Client: What is the target, and where does the antibody sit on it?

Consultant: It is a Rieske domain-containing protein from Alphaproteobacteria, possibly just one domain of it. The site is mostly loops, with some neighboring strand residues.

Client: Here is the target sequence: MSEVWHSVCARDEVQAGAMLPIEIGDMHIAVYNVDDEYFATDNICTHGFALLTDGFLDGDSVECALHGGCFNIRTGKALCEPVDVDLRTFRTRLVDDRVEVCIDGA

And the starting antibody Fv: VH: EVQLQESGAELVRPGTSVKMSCKAAGYTFEYYPHGWVKQRPGHGLEWIGDIYPLYGITNYNEKFKGKATLTADTSSSTAYMQLSSLTSEDSALYYCARINFKYAGAFDYWGQGTLVTVSA VL: DIVMTQSPASLSASVGETVTITCRASENIDGYLTWYQQKQGKSPQLLVYNADNLAEGVPSRFSGSGSGTQFSLKINSLQPEDFGSYYCQHYDGYYRTFGTGTKLEIK

Modelled complex:
Amino acid sequence: MSEVWHSVCARDEVQAGAMLPIEIGDMHIAVYNVDDEYFATDNICTHGFALLTDGFLDGDSVECALHGGCFNIRTGKALCEPVDVDLRTFRTRLVDDRVEVCIDGA
Amino acid sequence: EVQLQESGAELVRPGTSVKMSCKAAGYTFEYYPHGWVKQRPGHGLEWIGDIYPLYGITNYNEKFKGKATLTADTSSSTAYMQLSSLTSEDSALYYCARINFKYAGAFDYWGQGTLVTVSA
Amino acid sequence: DIVMTQSPASLSASVGETVTITCRASENIDGYLTWYQQKQGKSPQLLVYNADNLAEGVPSRFSGSGSGTQFSLKINSLQPEDFGSYYCQHYDGYYRTFGTGTKLEIK
Repeated sequence: MSEVWHSVCARDEVQAGAMLPIEIGDMHIAVYNVDDEYFATDNICTHGFALLTDGFLDGDSVECALHGGCFNIRTGKALCEPVDVDLRTFRTRLVDDRVEVCIDGA
Repeated sequence: EVQLQESGAELVRPGTSVKMSCKAAGYTFEYYPHGWVKQRPGHGLEWIGDIYPLYGITNYNEKFKGKATLTADTSSSTAYMQLSSLTSEDSALYYCARINFKYAGAFDYWGQGTLVTVSA
Repeated sequence: DIVMTQSPASLSASVGETVTITCRASENIDGYLTWYQQKQGKSPQLLVYNADNLAEGVPSRFSGSGSGTQFSLKINSLQPEDFGSYYCQHYDGYYRTFGTGTKLEIK
């Protein structure tokens, strides 16, 4: 009912093993493609305030370029020092070859 | 229009505390970290610390740990800074500023500053 | 801790002149250097980020350059509104260090 789905990119704009920065309003979101499954998290590292999409994606783990904090992109879980605060995650789906990200309304 | 409105000037006595505010308008407050900066004549700009309201995370300049406490209230879109155990060296103009990732984490909007005067 | 040193501490120049202000880092900071302008009695304003990118709305007479430990802000054809103080800043995503400042005065 209060769910809002945003069409953010074509599926082929994010190659397998790659990630893409997306902005929805003031929200900074990272979209990841892992083995043709799509995931989304906040795009700002919870330790050093930098964009995760400027970092490195290795399997299910994204690493911040500045201080090496890393997160599981499926769960948002902080995996290694210096990070210890989990990221928000967002549900994703494919509709007509486009990636959609779910944002709760209001 | 992006705005940061800081609280008014404070005249306070040594040994007391002061809490100042920085109210955001024109954007979604909790999605941006905010920083605090001290300016004293002859000392230029000094970074105090940053707060990321969405996660409640703070990063402090070591010099200001124990002196400054940063908090935020997302429901009122307001950042706060409390200074404790005030001395004359705390007399300064204090800015809040928004951190914008489009500019590599630079401060893209600044409040007008809160003047704190510590007088015996 | 990184120390950011600006030079000159102050300078005088006339409208129409070209000036260069420098910022030196005590260690390599790659290109993670920001410039702010503060006009007398006003809040600072962002000029340059990542050493050489102009923020939106900043006149093209401003340019930043440098990497590593040596950085410069150049102002071509000074205008009356350019006088004030200039600060560099290093930000590594976690800690911030301001430079010592440069005051630019009208001659």

Consultant: Numbering runs sequentially along each chain. The site includes target D26 to H28, D42, I44 to L51, L66, H67 and V85 to R88. All structures and outcomes here are predictions and may differ from real binding.

Client: The start is our working design. What does heavy-chain K102R do?

Consultant: Predicted affinity is about unchanged. The CDR-H3 lysine has no steady partner, whereas arginine forms a salt bridge with target E23, and heavy-chain F101 picks up target H28. Neither contact brings a clear benefit, so lysine stays.

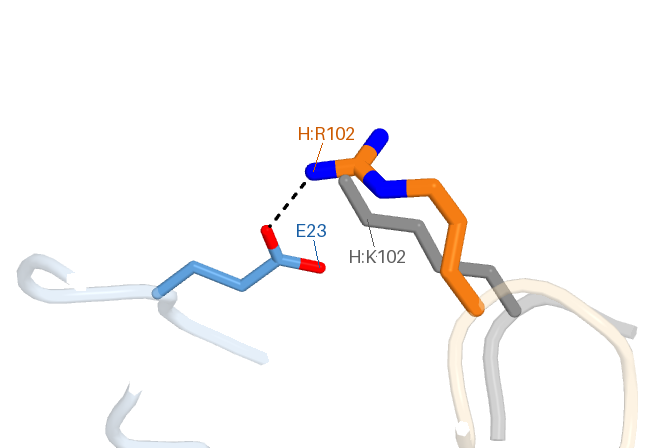
Heavy-chain K102R near target E23, with the old side chain gray, the new one orange and target residues blue. The close-ups each come from a single predicted structure, whose polar contacts are dashed; a bond that most other predictions lack is treated as absent in the text.

Client: And heavy-chain P33S?

Consultant: It is predicted to weaken binding. This CDR-H1 proline rests against target F49, and with serine the model cannot place the antibody reliably. Proline probably supplies both a nonpolar surface and loop rigidity.

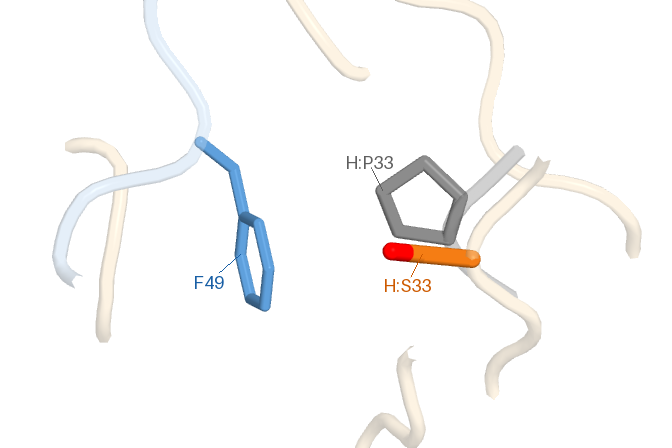
Heavy-chain P33S beside target F49.

Client: What about reversing a charge with heavy-chain K102E?

Consultant: Computed binding holds level, although glutamate brings a like charge close to target E23. Since neither attraction nor repulsion matters much, this position probably lies at the water-exposed rim.

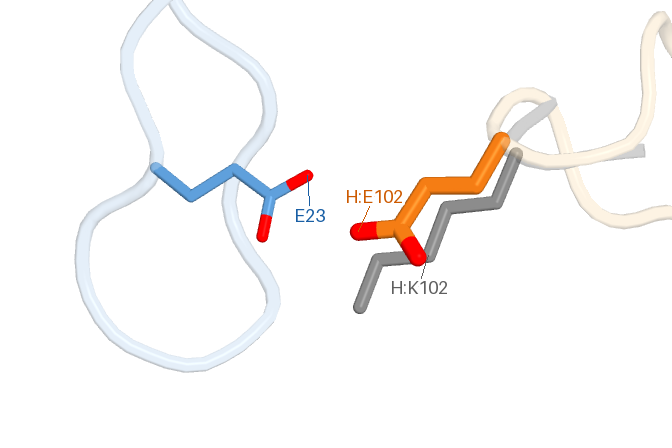
Heavy-chain K102E near target E23.

Client: How does light-chain Y94Q fare?

Consultant: It performs much like the working design in silico. The CDR-L3 tyrosine lies against target H47 and H67. Glutamine keeps both contacts and hydrogen-bonds to H47, perhaps only repaying the cost of taking its amide out of water. We keep tyrosine.

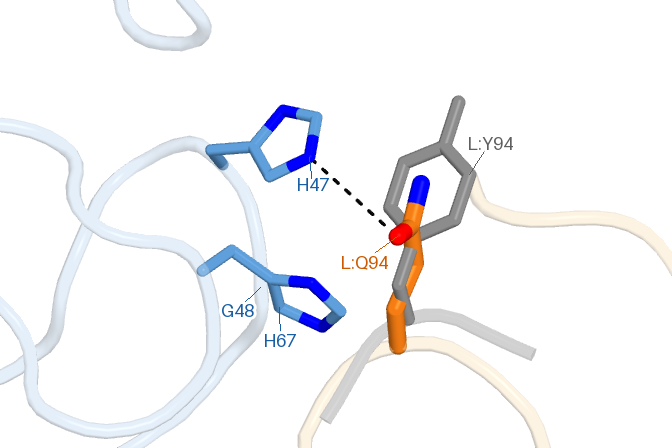
Light-chain Y94Q with target H47, G48 and H67.

Client: And heavy-chain Y55E?

Consultant: Predicted affinity falls. This CDR-H2 tyrosine hydrogen-bonds to target D42 and the R88 backbone while nestling among T46, V85, L87 and R88. The glutamate design's pose is uncertain, but a negative charge seems ill suited to nonpolar neighbors and an aspartate.

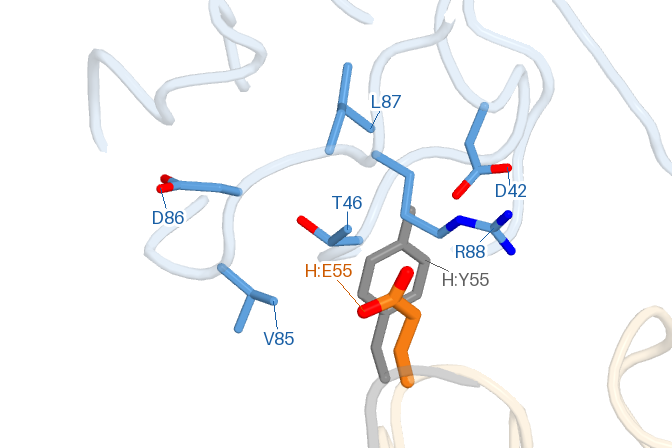
Heavy-chain Y55E among target D42, T46 and V85 to R88.

Client: What happens with heavy-chain Y52K + N59S?

Consultant: Computed binding goes down sharply. In CDR-H2, Y52 covers target I44 and F49, while N59 touches F49 and hydrogen-bonds to the target H47 backbone. No dependable pose emerges for the pair. Lysine may dislike that greasy patch and serine may be too short, but their effects cannot be separated.

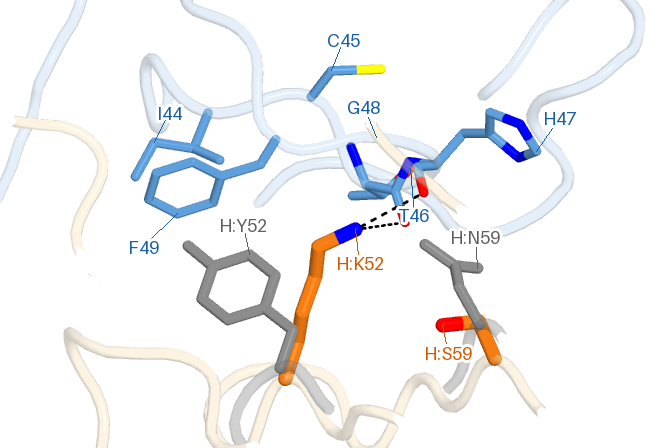
Heavy-chain Y52K + N59S along target I44 to F49.

Client: What about light-chain Y32I?

Consultant: Predicted affinity barely moves. The CDR-L1 tyrosine leans on target L66, while isoleucine finds no lasting contact, suggesting that this one contributes little. The working design is still the start.

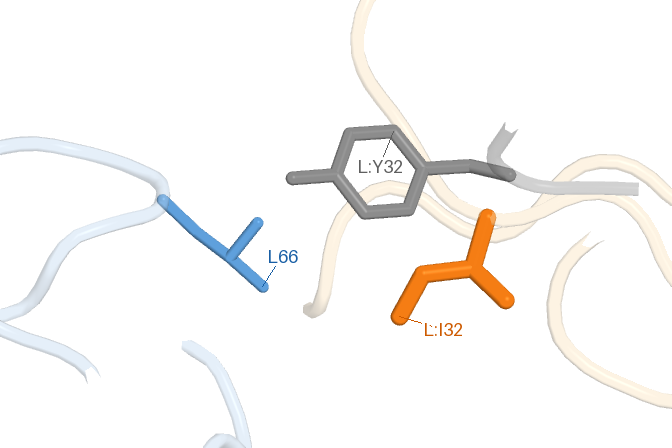
Light-chain Y32I beside target L66.

Client: And heavy-chain Y31R + D50E?

Consultant: The pair underperforms badly in silico. Y31 in CDR-H1 lies against target D26 and M27, and D50 in CDR-H2 adjoins target F49. The new arrangement is unresolved. Losing the ring or crowding F49 with a longer acid could each be responsible.

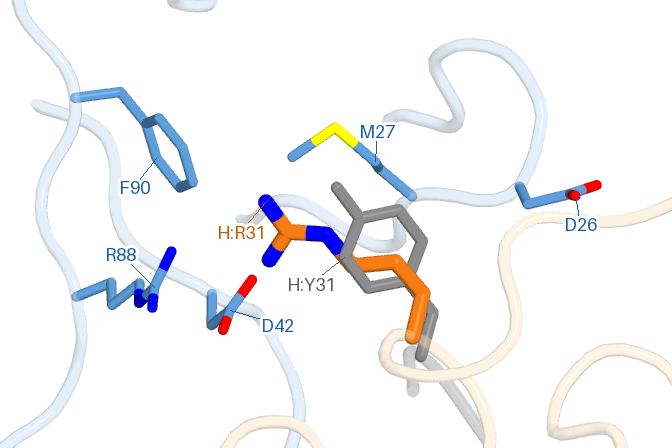
Heavy-chain Y31R with target D26, M27, D42, R88 and F90.

Client: What does heavy-chain I57F do?

Consultant: This mutation is predicted to weaken binding. The CDR-H2 isoleucine fits against target T46, F49 and V85. With phenylalanine the docking becomes doubtful, possibly because the rigid ring is too bulky.

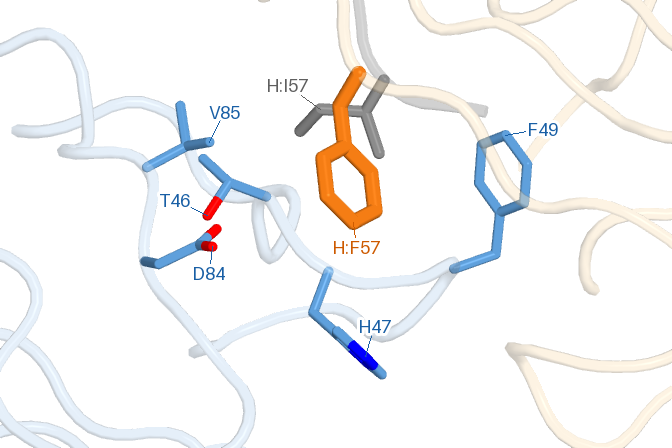
Heavy-chain I57F near target T46, H47, F49, D84 and V85.

Client: How about heavy-chain Y55Q + light-chain Y32V?

Consultant: Computed binding goes down. Glutamine retains only target T46 from the tyrosine's pocket, losing its hydrogen bonds, and valine lets go of target L66. The earlier single mutations point toward heavy-chain Y55Q as the cause, though this design cannot establish that.

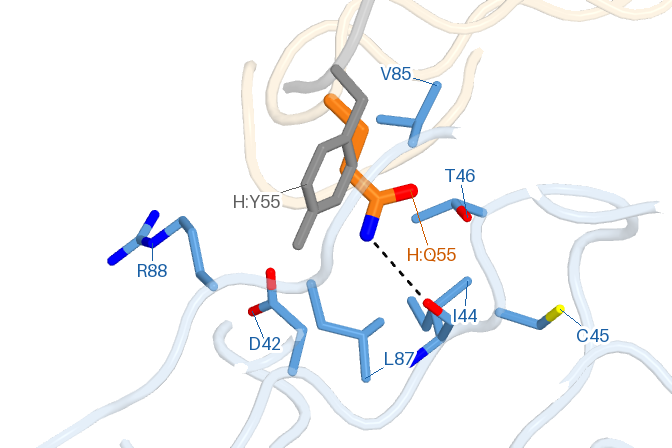
Heavy-chain Y55Q with target D42, I44 to T46, V85, L87 and R88.

Client: And light-chain Y94F?

Consultant: Predicted affinity rises substantially, making this the working design. Phenylalanine meets target H47 and H67 just as tyrosine does, and heavy-chain Y32 gains contact with target H28. The contacts hardly explain so large a change. Possibly this spot prefers a side chain without a polar tip, which tyrosine and glutamine both carry.

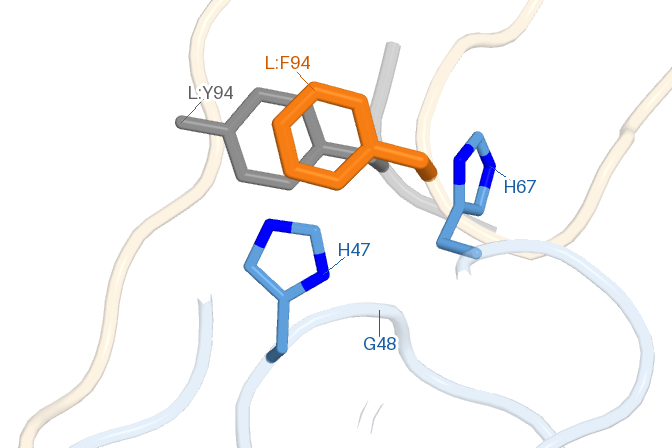
Light-chain Y94F with target H47, G48 and H67.

Client: What does light-chain D92R do on that background?

Consultant: It is predicted to weaken binding greatly, so aspartate stays. The backbone of this CDR-L3 residue hydrogen-bonds to target H67, but arginine loses that bond and merely grazes target L66. The backbone bond between light-chain G93 and target F49 also disappears, as does heavy-chain Y32's contact with target H28. The long, positive side chain may unseat the loop.

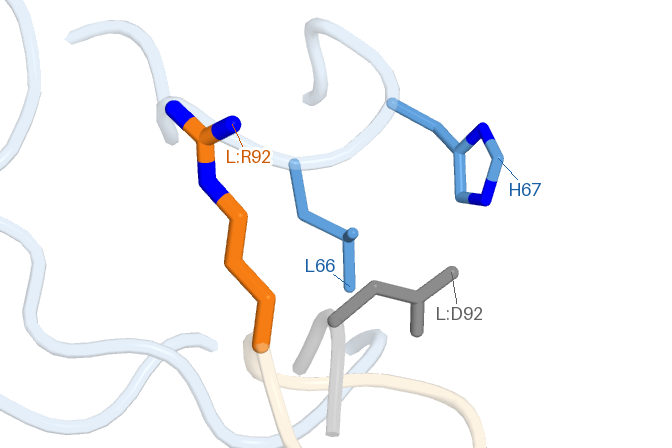
Light-chain D92R beside target L66 and H67.

Client: And its neighbor, light-chain G93T?

Consultant: It outperforms the working design in silico and replaces it. Threonine preserves glycine's backbone-to-backbone hydrogen bond with target F49 and adds contact with target A50 and L66. Its small branched side chain plausibly fills space that glycine leaves empty.

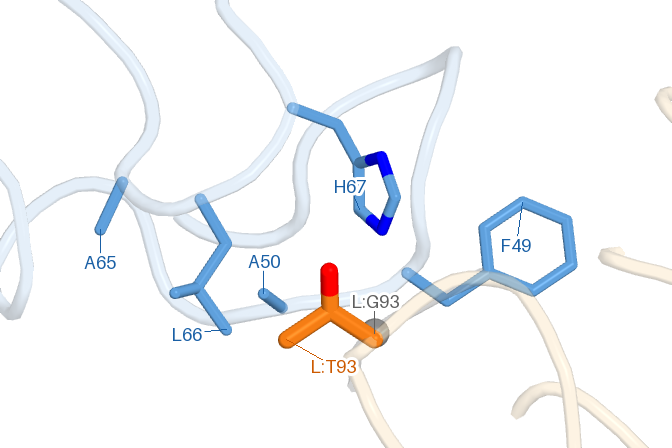
Light-chain G93T with target F49, A50 and A65 to H67.

Client: What about heavy-chain I57F + light-chain D92F?

Consultant: Predicted affinity falls steeply, and we keep neither. The isoleucine sits against target T46, F49 and V85, while the aspartate by now bonds to target H67 through both backbone and side chain. The double mutant has no trustworthy pose. Heavy-chain I57F already underperforms alone, and losing the aspartate may compound that.

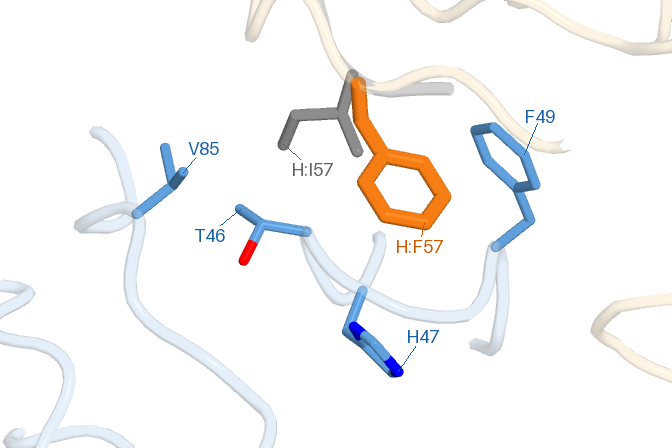
Heavy-chain I57F near target T46, H47, F49 and V85.

Client: How does heavy-chain Y32W + I57A fare?

Consultant: Computed binding goes up, and both mutations enter the working design. In CDR-H1, tryptophan keeps tyrosine's contacts with target D26 and H28 but drops its hydrogen bond to D26. Alanine keeps target F49 and gives up T46 and V85. Those losses do not explain a gain. The broader ring or relief of crowding might, but neither mutation can be credited alone.

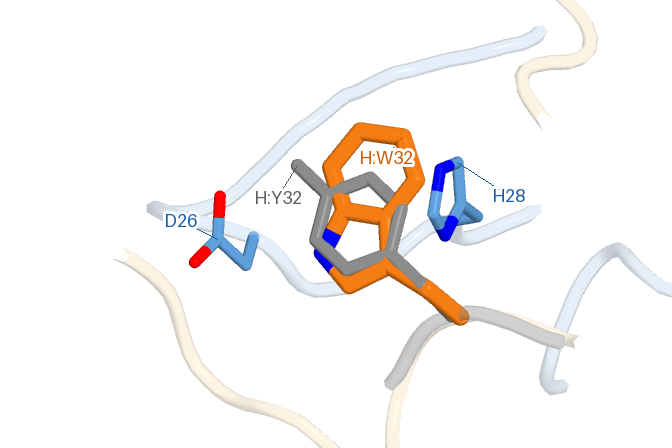
Heavy-chain Y32W beside target D26 and H28.

Client: And heavy-chain Y55M?

Consultant: It underperforms in silico. Methionine still reaches target T46, V85, L87 and R88, but loses the hydrogen bonds to D42 and the R88 backbone. New bonds from heavy-chain W32 to target D26 and heavy-chain Y52 to target D42 do not compensate, nor does heavy-chain A57 touching target T46. The pocket seems to want both tyrosine's ring and its hydroxyl.

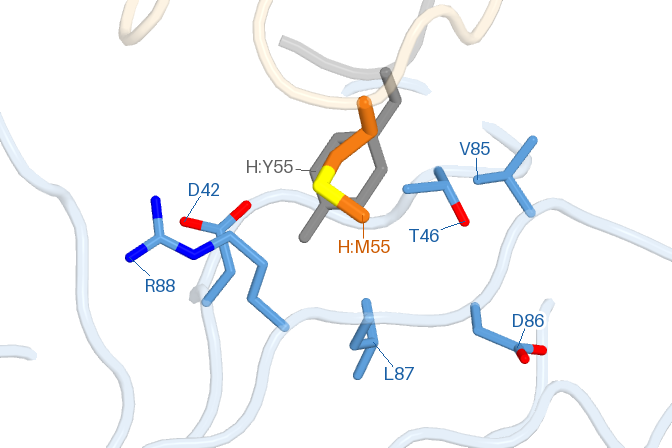
Heavy-chain Y55M among target D42, T46 and V85 to R88.

Client: What about light-chain F94I?

Consultant: Computed binding is essentially the same, so phenylalanine remains. Isoleucine keeps target H47 and H67, and both it and light-chain T93 now touch target G48. Nonpolar character appears to matter more here than an aromatic ring.

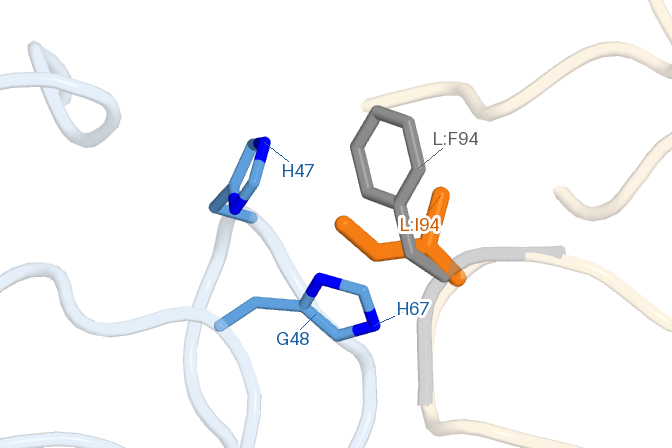
Light-chain F94I with target H47, G48 and H67.

Client: And heavy-chain Y52F?

Consultant: Predicted affinity falls. In the working design, tyrosine contacts target I44, T46 and F49, while phenylalanine keeps only I44 and F49. The hydroxyl may provide the reach to T46, so removing one is not a general recipe.

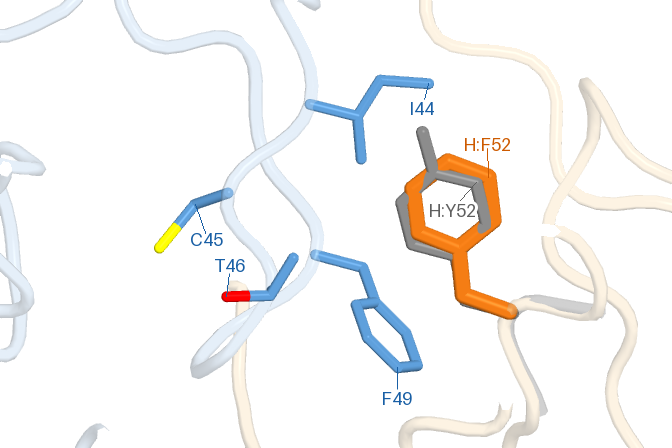
Heavy-chain Y52F with target I44 to T46 and F49.

Client: Which design is best overall?

Consultant: The one carrying heavy-chain Y32W + I57A and light-chain G93T + Y94F. It far outperforms the start in silico, and its interface is modelled with confidence.

Its sequence is: VH: EVQLQESGAELVRPGTSVKMSCKAAGYTFEYWPHGWVKQRPGHGLEWIGDIYPLYGATNYNEKFKGKATLTADTSSSTAYMQLSSLTSEDSALYYCARINFKYAGAFDYWGQGTLVTVSA VL: DIVMTQSPASLSASVGETVTITCRASENIDGYLTWYQQKQGKSPQLLVYNADNLAEGVPSRFSGSGSGTQFSLKINSLQPEDFGSYYCQHYDTFYRTFGTGTKLEIK

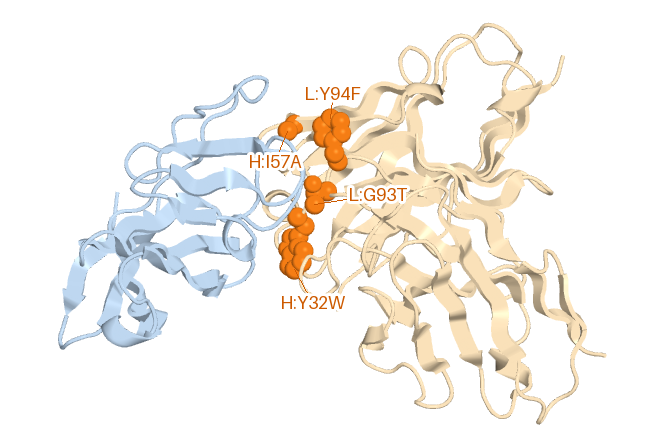
The final complex, with the target pale blue, the antibody pale orange and side chains that differ from the start as orange spheres.

Client: So what does this target want from a binder?

Consultant: The predictions favor a close fit around target F49 and its neighbors, supplied by heavy-chain P33, Y52 and F101, with heavy-chain N59 bonding to the target H47 backbone. They also favor tyrosine at heavy-chain 55, combining nonpolar contact with hydrogen bonds to target D42 and the R88 backbone.

In CDR-L3, they favor aspartate at light-chain 92 for target H67, threonine at 93 against target A50 and L66, and phenylalanine or isoleucine at 94 against the target histidines. Tryptophan at heavy-chain 32, facing target D26 and H28, is favored together with alanine at heavy-chain 57.

Avoid replacing heavy-chain P33, Y52 or Y55, putting a bulky ring at heavy-chain 57, or placing arginine at light-chain 92. Heavy-chain 102 and light-chain 32 look tolerant, and an extra salt bridge or hydrogen bond does not by itself raise predicted affinity.